The target is a morphogenetic protein from the Terrabacteria group.

Target sequence: MSRVLPILFNTDMVRAILDGRKTVTRRVIKHPPHPDMPDSHNYCRMPLWMRIGKNECGFRTLHYMDVVEQSPFKPTRYFESLAPFDKGDILYVRETWAEWTGGYLYKAWQEPLVQPGKSAVMRWHPSIHMPKEAARIWLKVMDVRAEQLQEITNEQILKEGIKKEAVEHYMAQFPETTEQWVHAAHFLPFSDLWNSTIRKSEFDLYSWDSNPWVWAIEFERCEKPEEN

Starting binder sequence: DIEDEFDKLLKELKSIIRFLRKSGLGRSTESVFFRVLTYMLRQAVKYVDPDDPDEIKKLREVIKEFEAMLKIYRKMKKN

Predicted starting complex, target first:
Amino acid sequence: MSRVLPILFNTDMVRAILDGRKTVTRRVIKHPPHPDMPDSHNYCRMPLWMRIGKNECGFRTLHYMDVVEQSPFKPTRYFESLAPFDKGDILYVRETWAEWTGGYLYKAWQEPLVQPGKSAVMRWHPSIHMPKEAARIWLKVMDVRAEQLQEITNEQILKEGIKKEAVEHYMAQFPETTEQWVHAAHFLPFSDLWNSTIRKSEFDLYSWDSNPWVWAIEFERCEKPEEN
Amino acid sequence: DIEDEFDKLLKELKSIIRFLRKSGLGRSTESVFFRVLTYMLRQAVKYVDPDDPDEIKKLREVIKEFEAMLKIYRKMKKN
């Protein structure tokens, strides 16, 4: 039936989900390095075509063809990138957590500005180690799209969890309120957030300015599924 | 009455360039406006009609202004 899969979110993104602000997340579509060019990034800059399909096992994939050379008589290469999730999947959120007598604690319960040494929790565990039994946030995948990162709209930026106050902060600095300036006020805080999640070694490939391909994954909160 | 997307983008590019030239702002805010300028320039290149010599000429003029402004900005950062 539906798959049940983990998804990791940092504490700020968990808070955004709980606040009802965040209903979409974007994940980079990575390509394997080309075997003959180990430092190359198998990056399709100008694909001939793209479509979302399914592989031999029925999993959602991005299918595309790229021009290997700038000649119509040279072969193109077929690429396949597996989507992490599909419509109908149930996700359990793994977040920064701790054990406590009688249950679990979640860092998202804390005030965002709690200073070190003022927290009752001495040691928080990273989200990657959170057991499924500790999960309290369940999401249903409503849609999966392949997009270039910079195609994101103002509405989608807000659905990524960017607060309207951050947008207003940039708007106050701008000389005009035309559509282009309003969009800039949205993508600037989002681009900063995006870039903060990219490893330095991969920055040239997957930064905002590189405009990488991403899976855009729309979701809603749902009830924990019953065990079969 | 409805301006095309290319003309809108050119107007916004010129507005940013004019603002940057008049700016008494410190270095911390100028990088934000260069990021916006870069975005809008990429959009203008996307929407330009490659077969319209007038649009190509307008785009080249804005690129020259952008390059001149960027050269000035880089000098200010080094000092």
């Amino acid at each position: 039936m539906s798959r049940v899969l983990p998804i990791l979110f940092n504490t700020d993104m968990v808070r955004a989900i709980l606040d009802g602000r965040k209903t979409v997340t974007r994940r980079v579509i990575k390509h394997p390095p080309h075997p003959d060019m180990p430092d190359s990034h198998n990056y399709c800059r100008m694909p001939l075509w793209m479509r979302i399909g399914k592989n031999e096992c029925g999993f959602r994939t991005l299918h595309y063809m790229d021009v290997v050379e700038q000649s119509p008589f040279k072969p193109t290469r077929y690429f396949e990138s597996l989507a992490p999730f599909d419509k109908g999947d149930i996700l359990y959120v793994r977040e920064t957590w701790a054990e406590w007598t009688g249950g679990y604690l979640y860092k998202a319960w804390q005030e965002p500005l709690v200073q070190p040494g003022k927290s009752a929790v001495m040691r928080w565990h990273p989200s990657i180690h959170m057991p499924k039994e500790a999960a309290r946030i369940w999401l249903k995948v409503m849609d999966v799209r392949a997009e270039q990162l910079q195609e994101i709209t103002n509405e989608q930026i807000l659905k990524e969890g960017i607060k309207k106050e951050a947008v207003e902060h940039y708007m106050a600095q701008f000389p005009e309120t035309t559509e282009q300036w309003v969009h800039a006020a949205h993508f600037l805080p989002f681009s900063d957030l995006w870039n903060s999640t990219i490893r330095k070694s991969e920055f040239d490939l997957y930064s905002w300015d590189s405009n990488p391909w991403v899976w855009a994954i729309e979701f809603e909160r749902c009830e924990k599924p019953e065990e079969n | 009455d409805i301006e095309d997307e290319f003309d809108k983008l050119l107007k916004e590019l010129k507005s940013i360039i004019r603002f940057l030239r008049k700016s008494g702002l410190g270095r911390s805010t100028e990088s934000v406006f260069f990021r916006v300028l870069t975005y809008m320039l990429r959009q203008a290149v996307k929407y330009v009609d490659p077969d319209d010599p007038d649009e190509i000429k307008k785009l080249r003029e804005v690129i020259k202004e952008f390059e001149a402004m960027l050269k000035i900005y880089r000098k200010m950062k080094k000092n």

All structures, and every shift in binding described here, come from prediction rather than measurement.

## Step 1: K8P/F33R/R35G/Y39T

This step changes K8 in the binder's first helix and F33, R35 and Y39 in its second. The starting design has no reliable placement on the target, so their contacts are unknown. Predicted affinity falls, and the starting sequence remains the working design. The variant is no easier to place. Proline and glycine tend to destabilize helices, but no single change can be blamed.

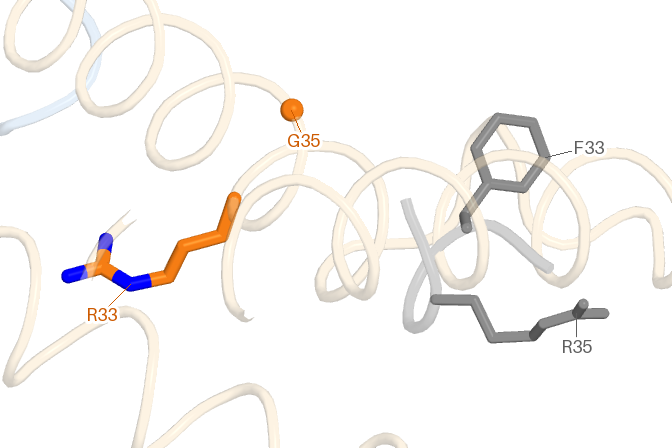
F33R and R35G, with the old binder laid onto the new pose, old side chains in gray and new in orange; target residues, blue elsewhere, are too distant to draw. Each close-up shows one of several predicted models, with close polar atoms joined by dashes; the text follows the consensus of the predictions, so the two can differ.

## Step 2: V32N

V32, in the binder's second helix and without assignable contacts, becomes a polar asparagine. Predicted affinity stays about level, and the change is dropped. With the binding mode still uncertain, the result says little about this position.

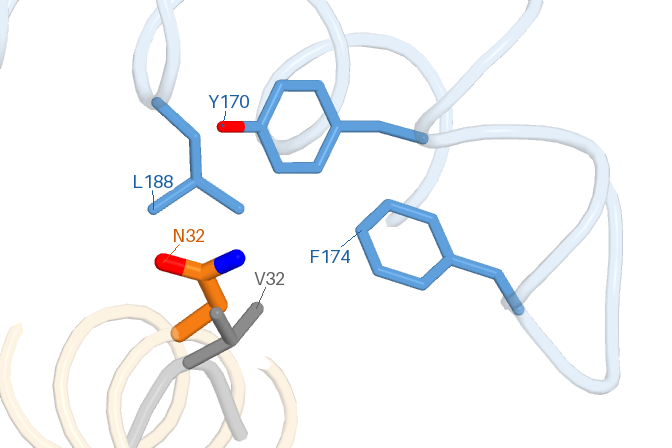
V32N with target residues Y170, F174 and L188.

## Step 3: Y39F

Binder Y39, whose partners are likewise unknown, loses its hydroxyl group. There is no appreciable change in predicted affinity, and the working design stays as it is. Phenylalanine here is not enough by itself to establish an interface.

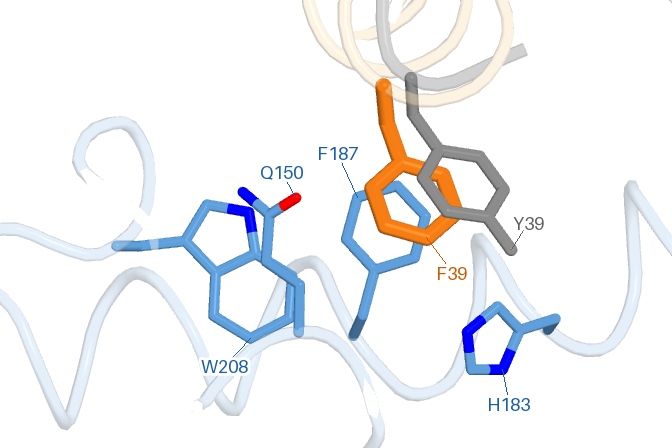
Y39F with target residues Q150, H183, F187 and W208.

## Step 4: I16G/K22N/Y39F/M40F

Y39F returns alongside M40F in the second helix and I16G/K22N in the first, all at positions with no established contacts. Predicted affinity rises, and this variant becomes the working design.

The binder now has a defined position. Its F39 rests against target F187, and its F40 against target Q180 and W181, while G16 only grazes W181 and N22 has no lasting partner. The phenylalanines plausibly supply a nonpolar face suited to the target's aromatic rings. The credit cannot be divided, although step 3 shows that Y39F alone is insufficient.

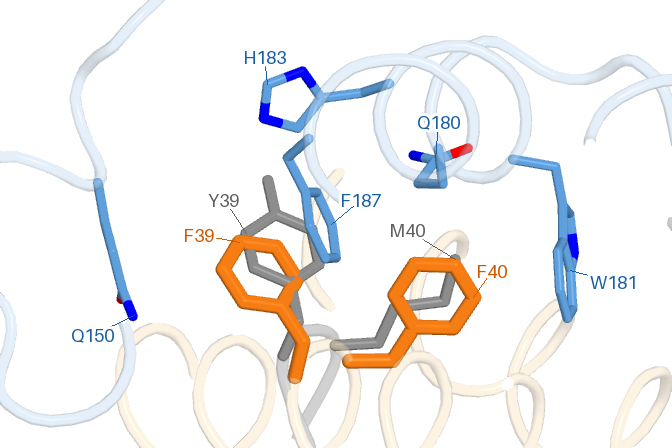
Y39F and M40F with target residues Q150, Q180, W181, H183 and F187.

## Step 5: E12K

E12, in the binder's first helix, hydrogen-bonds to target T178 and W181 and lies against both, as well as Q180. Replacing it with lysine causes a large fall in predicted affinity, so E12 stays. The variant can no longer be placed reliably. A carboxylate accepts hydrogen bonds, whereas the lysine amine donates them, so the change probably removes a polar anchor.

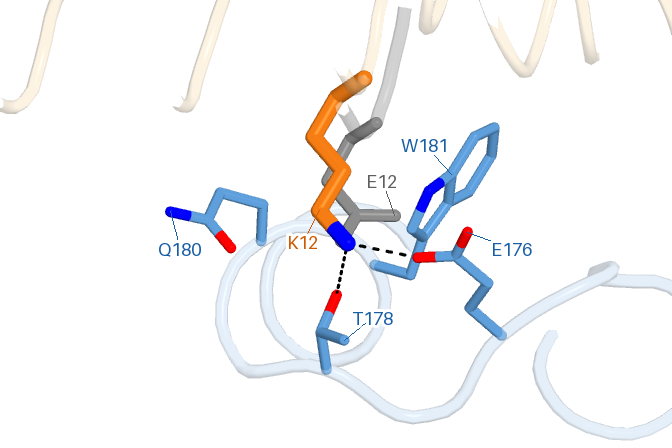
E12K with target residues E176, T178, Q180 and W181.

## Step 6: F40V

Binder F40, which lies against target Q180 and W181, is shortened to valine. Predicted affinity drops steeply, and the change is rejected. The binding mode again becomes uncertain. Valine is nonpolar too, but presumably lacks the reach and broad surface with which phenylalanine covers this patch.

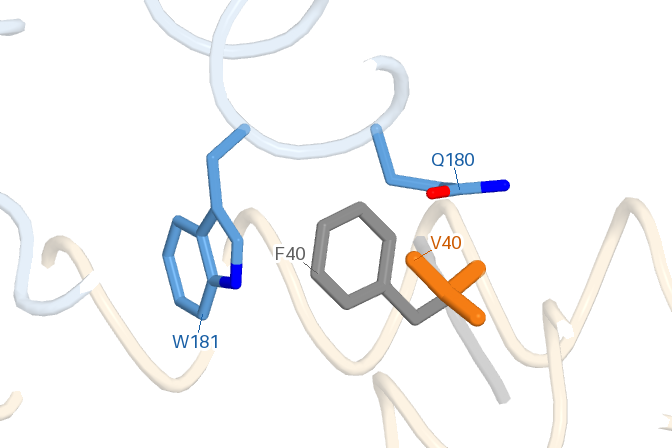
F40V with target residues Q180 and W181.

## Step 7: E5I

Near the start of the binder's first helix, E5 sits close to the similarly charged target E179. Isolating that position with an isoleucine substitution gives a much lower predicted affinity, and E5 is retained. No dependable arrangement of the complex remains. The contacts do not explain this, since removing a repulsion would ordinarily be expected to help.

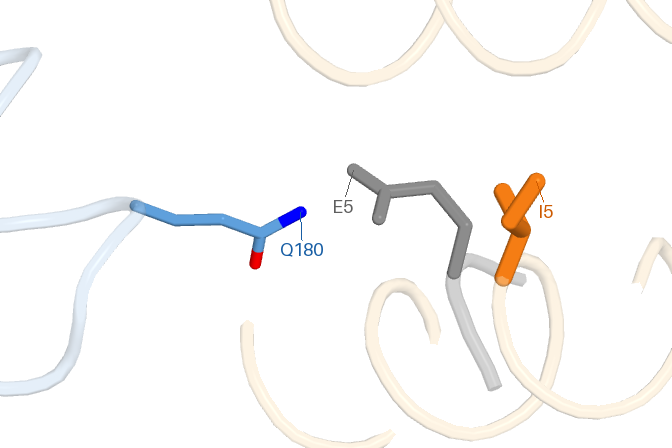
E5I with target residue Q180.

## Step 8: S15R

S15, in the binder's first helix, hydrogen-bonds to E176 in a target loop. With arginine in its place, predicted affinity rises sharply, and S15R joins the working design. R15 lies along E176 and forms a salt bridge with it. The likely advantage is a longer side chain that offers the acidic residue both more surface and an opposite charge.

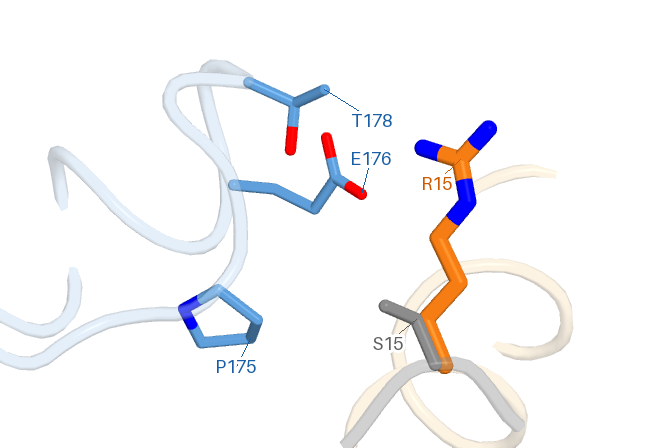
S15R with target residues P175, E176 and T178.

## Step 9: L9R

Another arginine is introduced in the first helix, replacing L9, which only brushes target Q180. The result is a large fall in predicted affinity, and the leucine stays.

R9 lies against Q180 and hydrogen-bonds to it, and binder R35 reaches target W208. However, binder E12 loses its packing with target W181 and nears the like charge of E176, while binder V32 leaves target Y170. Binder E5 also moves away from target E179. The disturbance around E12 may outweigh the new contacts.

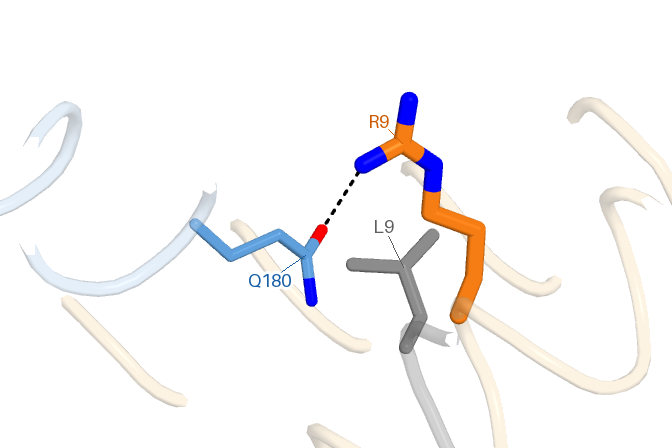
L9R with target residue Q180.

## Step 10: F33I

F33, in the binder's second helix, lies against target F174, P175 and W181. Exchanging it for isoleucine raises predicted affinity, and the change is carried forward.

I33 keeps F174 and W181 as partners but gives up P175. Nearby, binder V32 gains contact with target F174, and binder T29 forms a hydrogen bond to target Q173. The smaller nonpolar side chain may let this part of the helix settle more closely against the target.

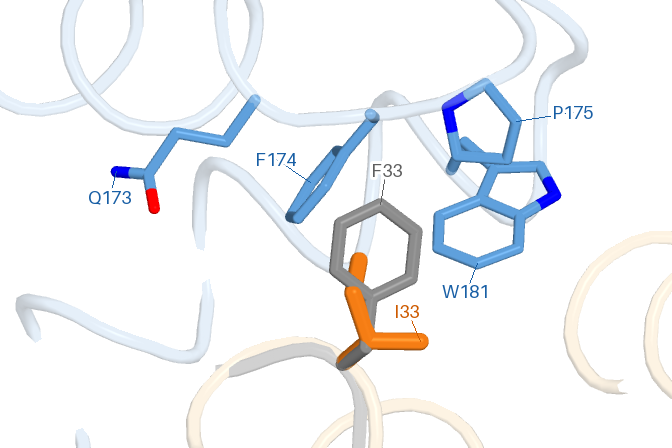
F33I, with the old binder laid onto the new pose, and target residues Q173, F174, P175 and W181.

## Step 11: V32N

V32N is tried again, now that binder V32 rests against target Y170 and F174. Predicted affinity is essentially unchanged, and valine is kept.

N32 lies against target Y170 and L188 and hydrogen-bonds to Q173. Meanwhile, binder T29 loses its bond to Q173, binder I33 its contact with target W181, and binder K8 its salt bridge with target E179. The gains and losses appear to cancel.

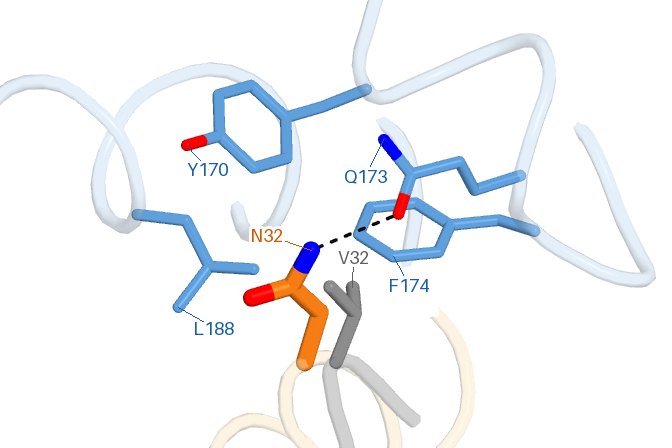
V32N with target residues Y170, Q173, F174 and L188.

## Step 12: T38K

Lysine replaces T38, a residue of the binder's second helix with no persistent target contact. The change makes little difference to predicted affinity and is not adopted. K38 forms a salt bridge with target D209, but the binder's K8 and T29 lose their links to target E179 and Q173. Binder R42 already pairs with D209 in the working design, so another positive charge may add little.

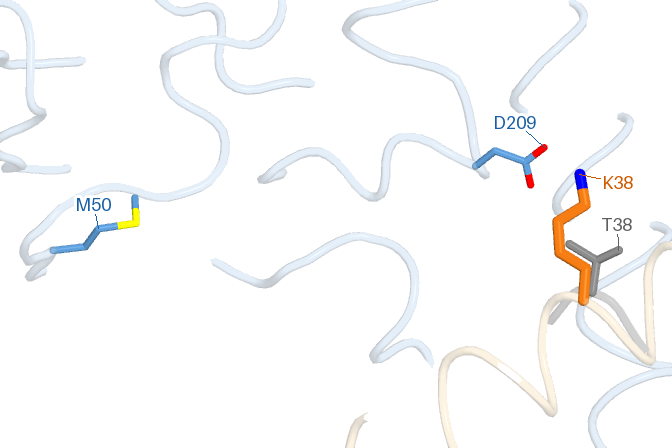
T38K with target residues M50 and D209.

## Step 13: L37A

Binder L37, which lies against target W181 from the second helix, is trimmed to alanine. Predicted affinity falls a long way, and L37 is retained.

A37 has no steady partner, and the binder shifts on the target. Its L9 and F39 move against target Q180, which its E12 leaves, and its E5 and K8 part from target E179. The leucine's bulk probably helps seat the binder around W181.

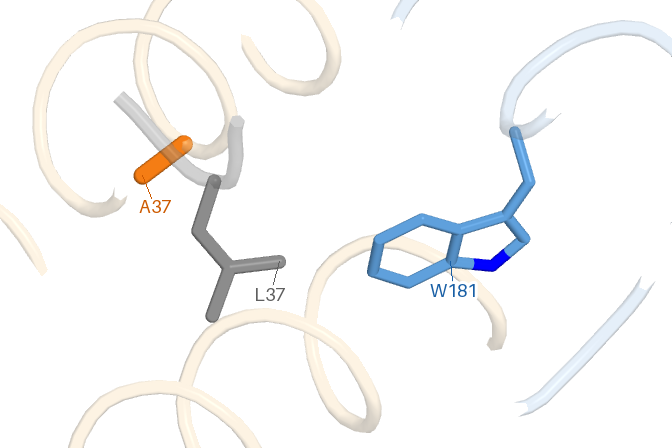
L37A with target residue W181.

## Step 14: F19L/L37F/R42N/K46W

In the binder's first helix, F19 rests on target P175. In the second, L37 touches target W181, R42 forms a salt bridge with target D209, and K46 has no consistent partner. Changing them together greatly lowers predicted affinity, and none of the changes is kept. The variant has no trustworthy placement. Loss of the ring at 19, crowding at 37 or loss of charge at 42 could each contribute, but these effects are not separated.

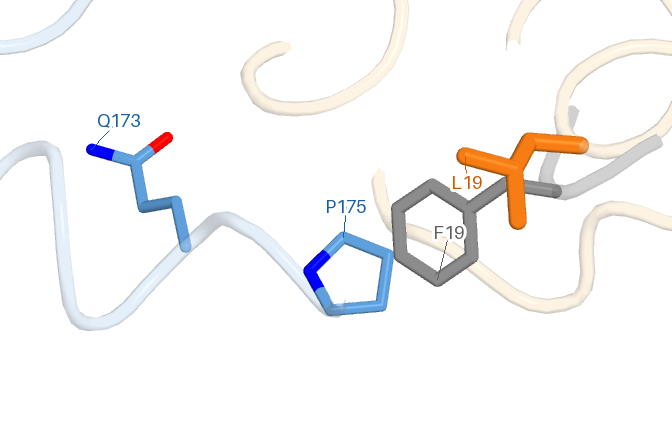
F19L with target residues Q173 and P175.

## Step 15: T29V

Binder T29, in the second helix, hydrogen-bonds to target Q173; valine has a similar shape but no hydroxyl. Predicted affinity holds about steady, and the working design keeps T29. V29 lies against Q173, and the salt bridge from binder K8 to target E179 disappears. As in steps 11 and 12, neither polar link seems essential.

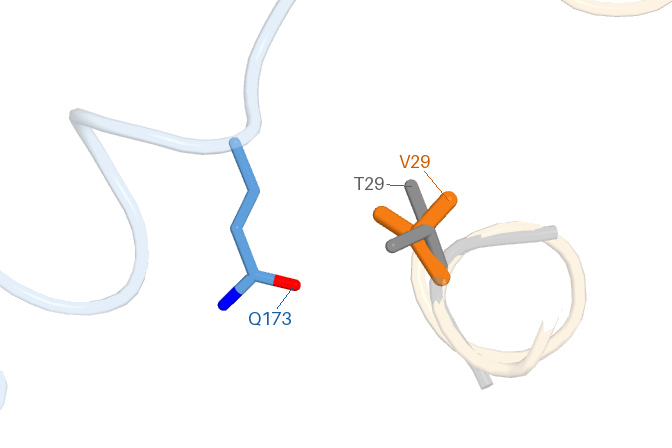
T29V with target residue Q173.

## Step 16: V45A

V45, further along the binder's second helix, makes no sustained contact with the target. Its replacement by alanine leaves predicted affinity much as it was, and the change is set aside. A45 has no regular partner either, which suggests that this position lies outside the functional interface.

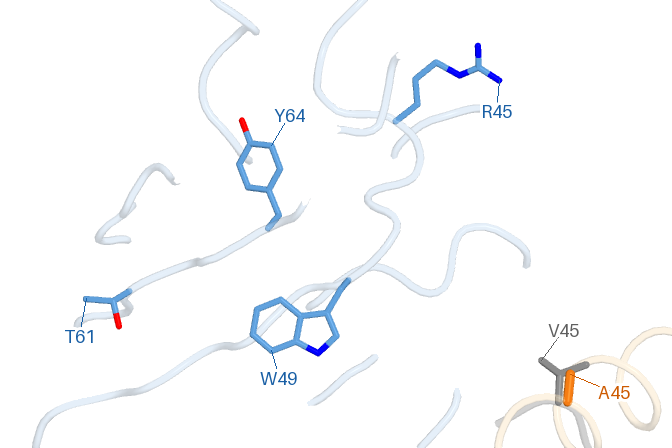
V45A with target residues R45, W49, T61 and Y64.

## Step 17: L37M/T38H/F39R/F40L

This step replaces a continuous stretch of the binder's second helix. L37 touches target W181, T38 has no stable partner, F39 lies against target Q150, F187 and W208, and F40 against target Q180 and W181. Predicted affinity falls heavily, and the variant is discarded. Its position on the target becomes uncertain. Losing both aromatic rings and bringing a charge to a largely nonpolar patch are plausible causes, though neither is tested alone here.

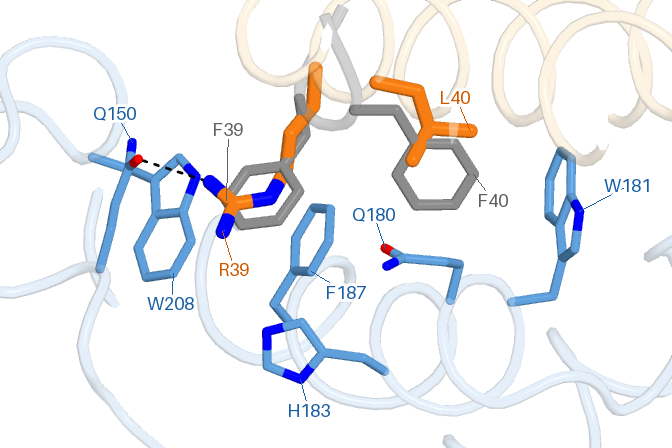
F39R and F40L with target residues Q150, Q180, W181, H183, F187 and W208.

## What the predictions favor

The best design overall is the working design from step 10, carrying S15R/I16G/K22N/F33I/Y39F/M40F. It has a confidently modelled interface and a far higher predicted affinity than the start.

Final binder sequence: DIEDEFDKLLKELKRGIRFLRNSGLGRSTESVIFRVLTFFLRQAVKYVDPDDPDEIKKLREVIKEFEAMLKIYRKMKKN

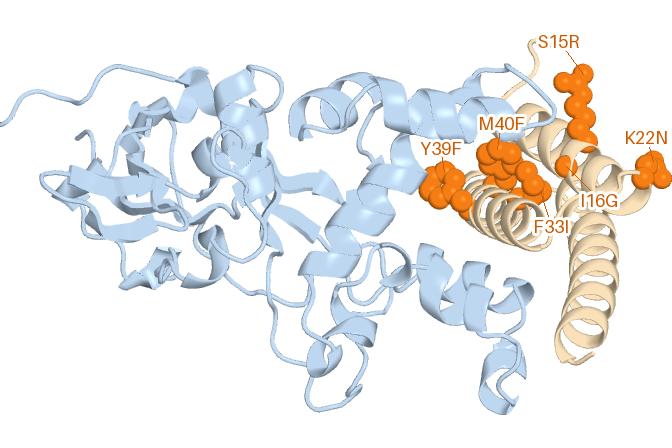
The final complex, with the target in pale blue, the binder in pale orange and side chains that differ from the start as orange spheres.

The predictions favor a nonpolar face on the binder's second helix, with I33, V36, L37 and F40 gathered around target W181. Positions 37 and 40 need bulk, since alanine and valine, respectively, are costly there, whereas position 33 does better with isoleucine than phenylalanine. Binder F39 extends this face to target F187 and W208, and F19 covers target P175, although the evidence for both comes largely from combined changes.

On the first helix, the predictions favor a hydrogen-bond acceptor, glutamate, at 12 against target T178 and W181, and arginine at 15 beside target E176. In the final model R15 lies against E176 without the earlier salt bridge, so its reach may matter as much as its charge. Binder R35 and R42 pair with target D192 and D209, but neither is tested alone.

Binder positions 29, 32, 38 and 45 tolerate the single changes tried, and new polar contacts at 32 and 38 bring no predicted gain. The changes to avoid are reversing the charge at 12, placing arginine at 9, replacing E5 with isoleucine despite its apparent repulsion, and trimming the side chains at 37 and 40 that hold target W181.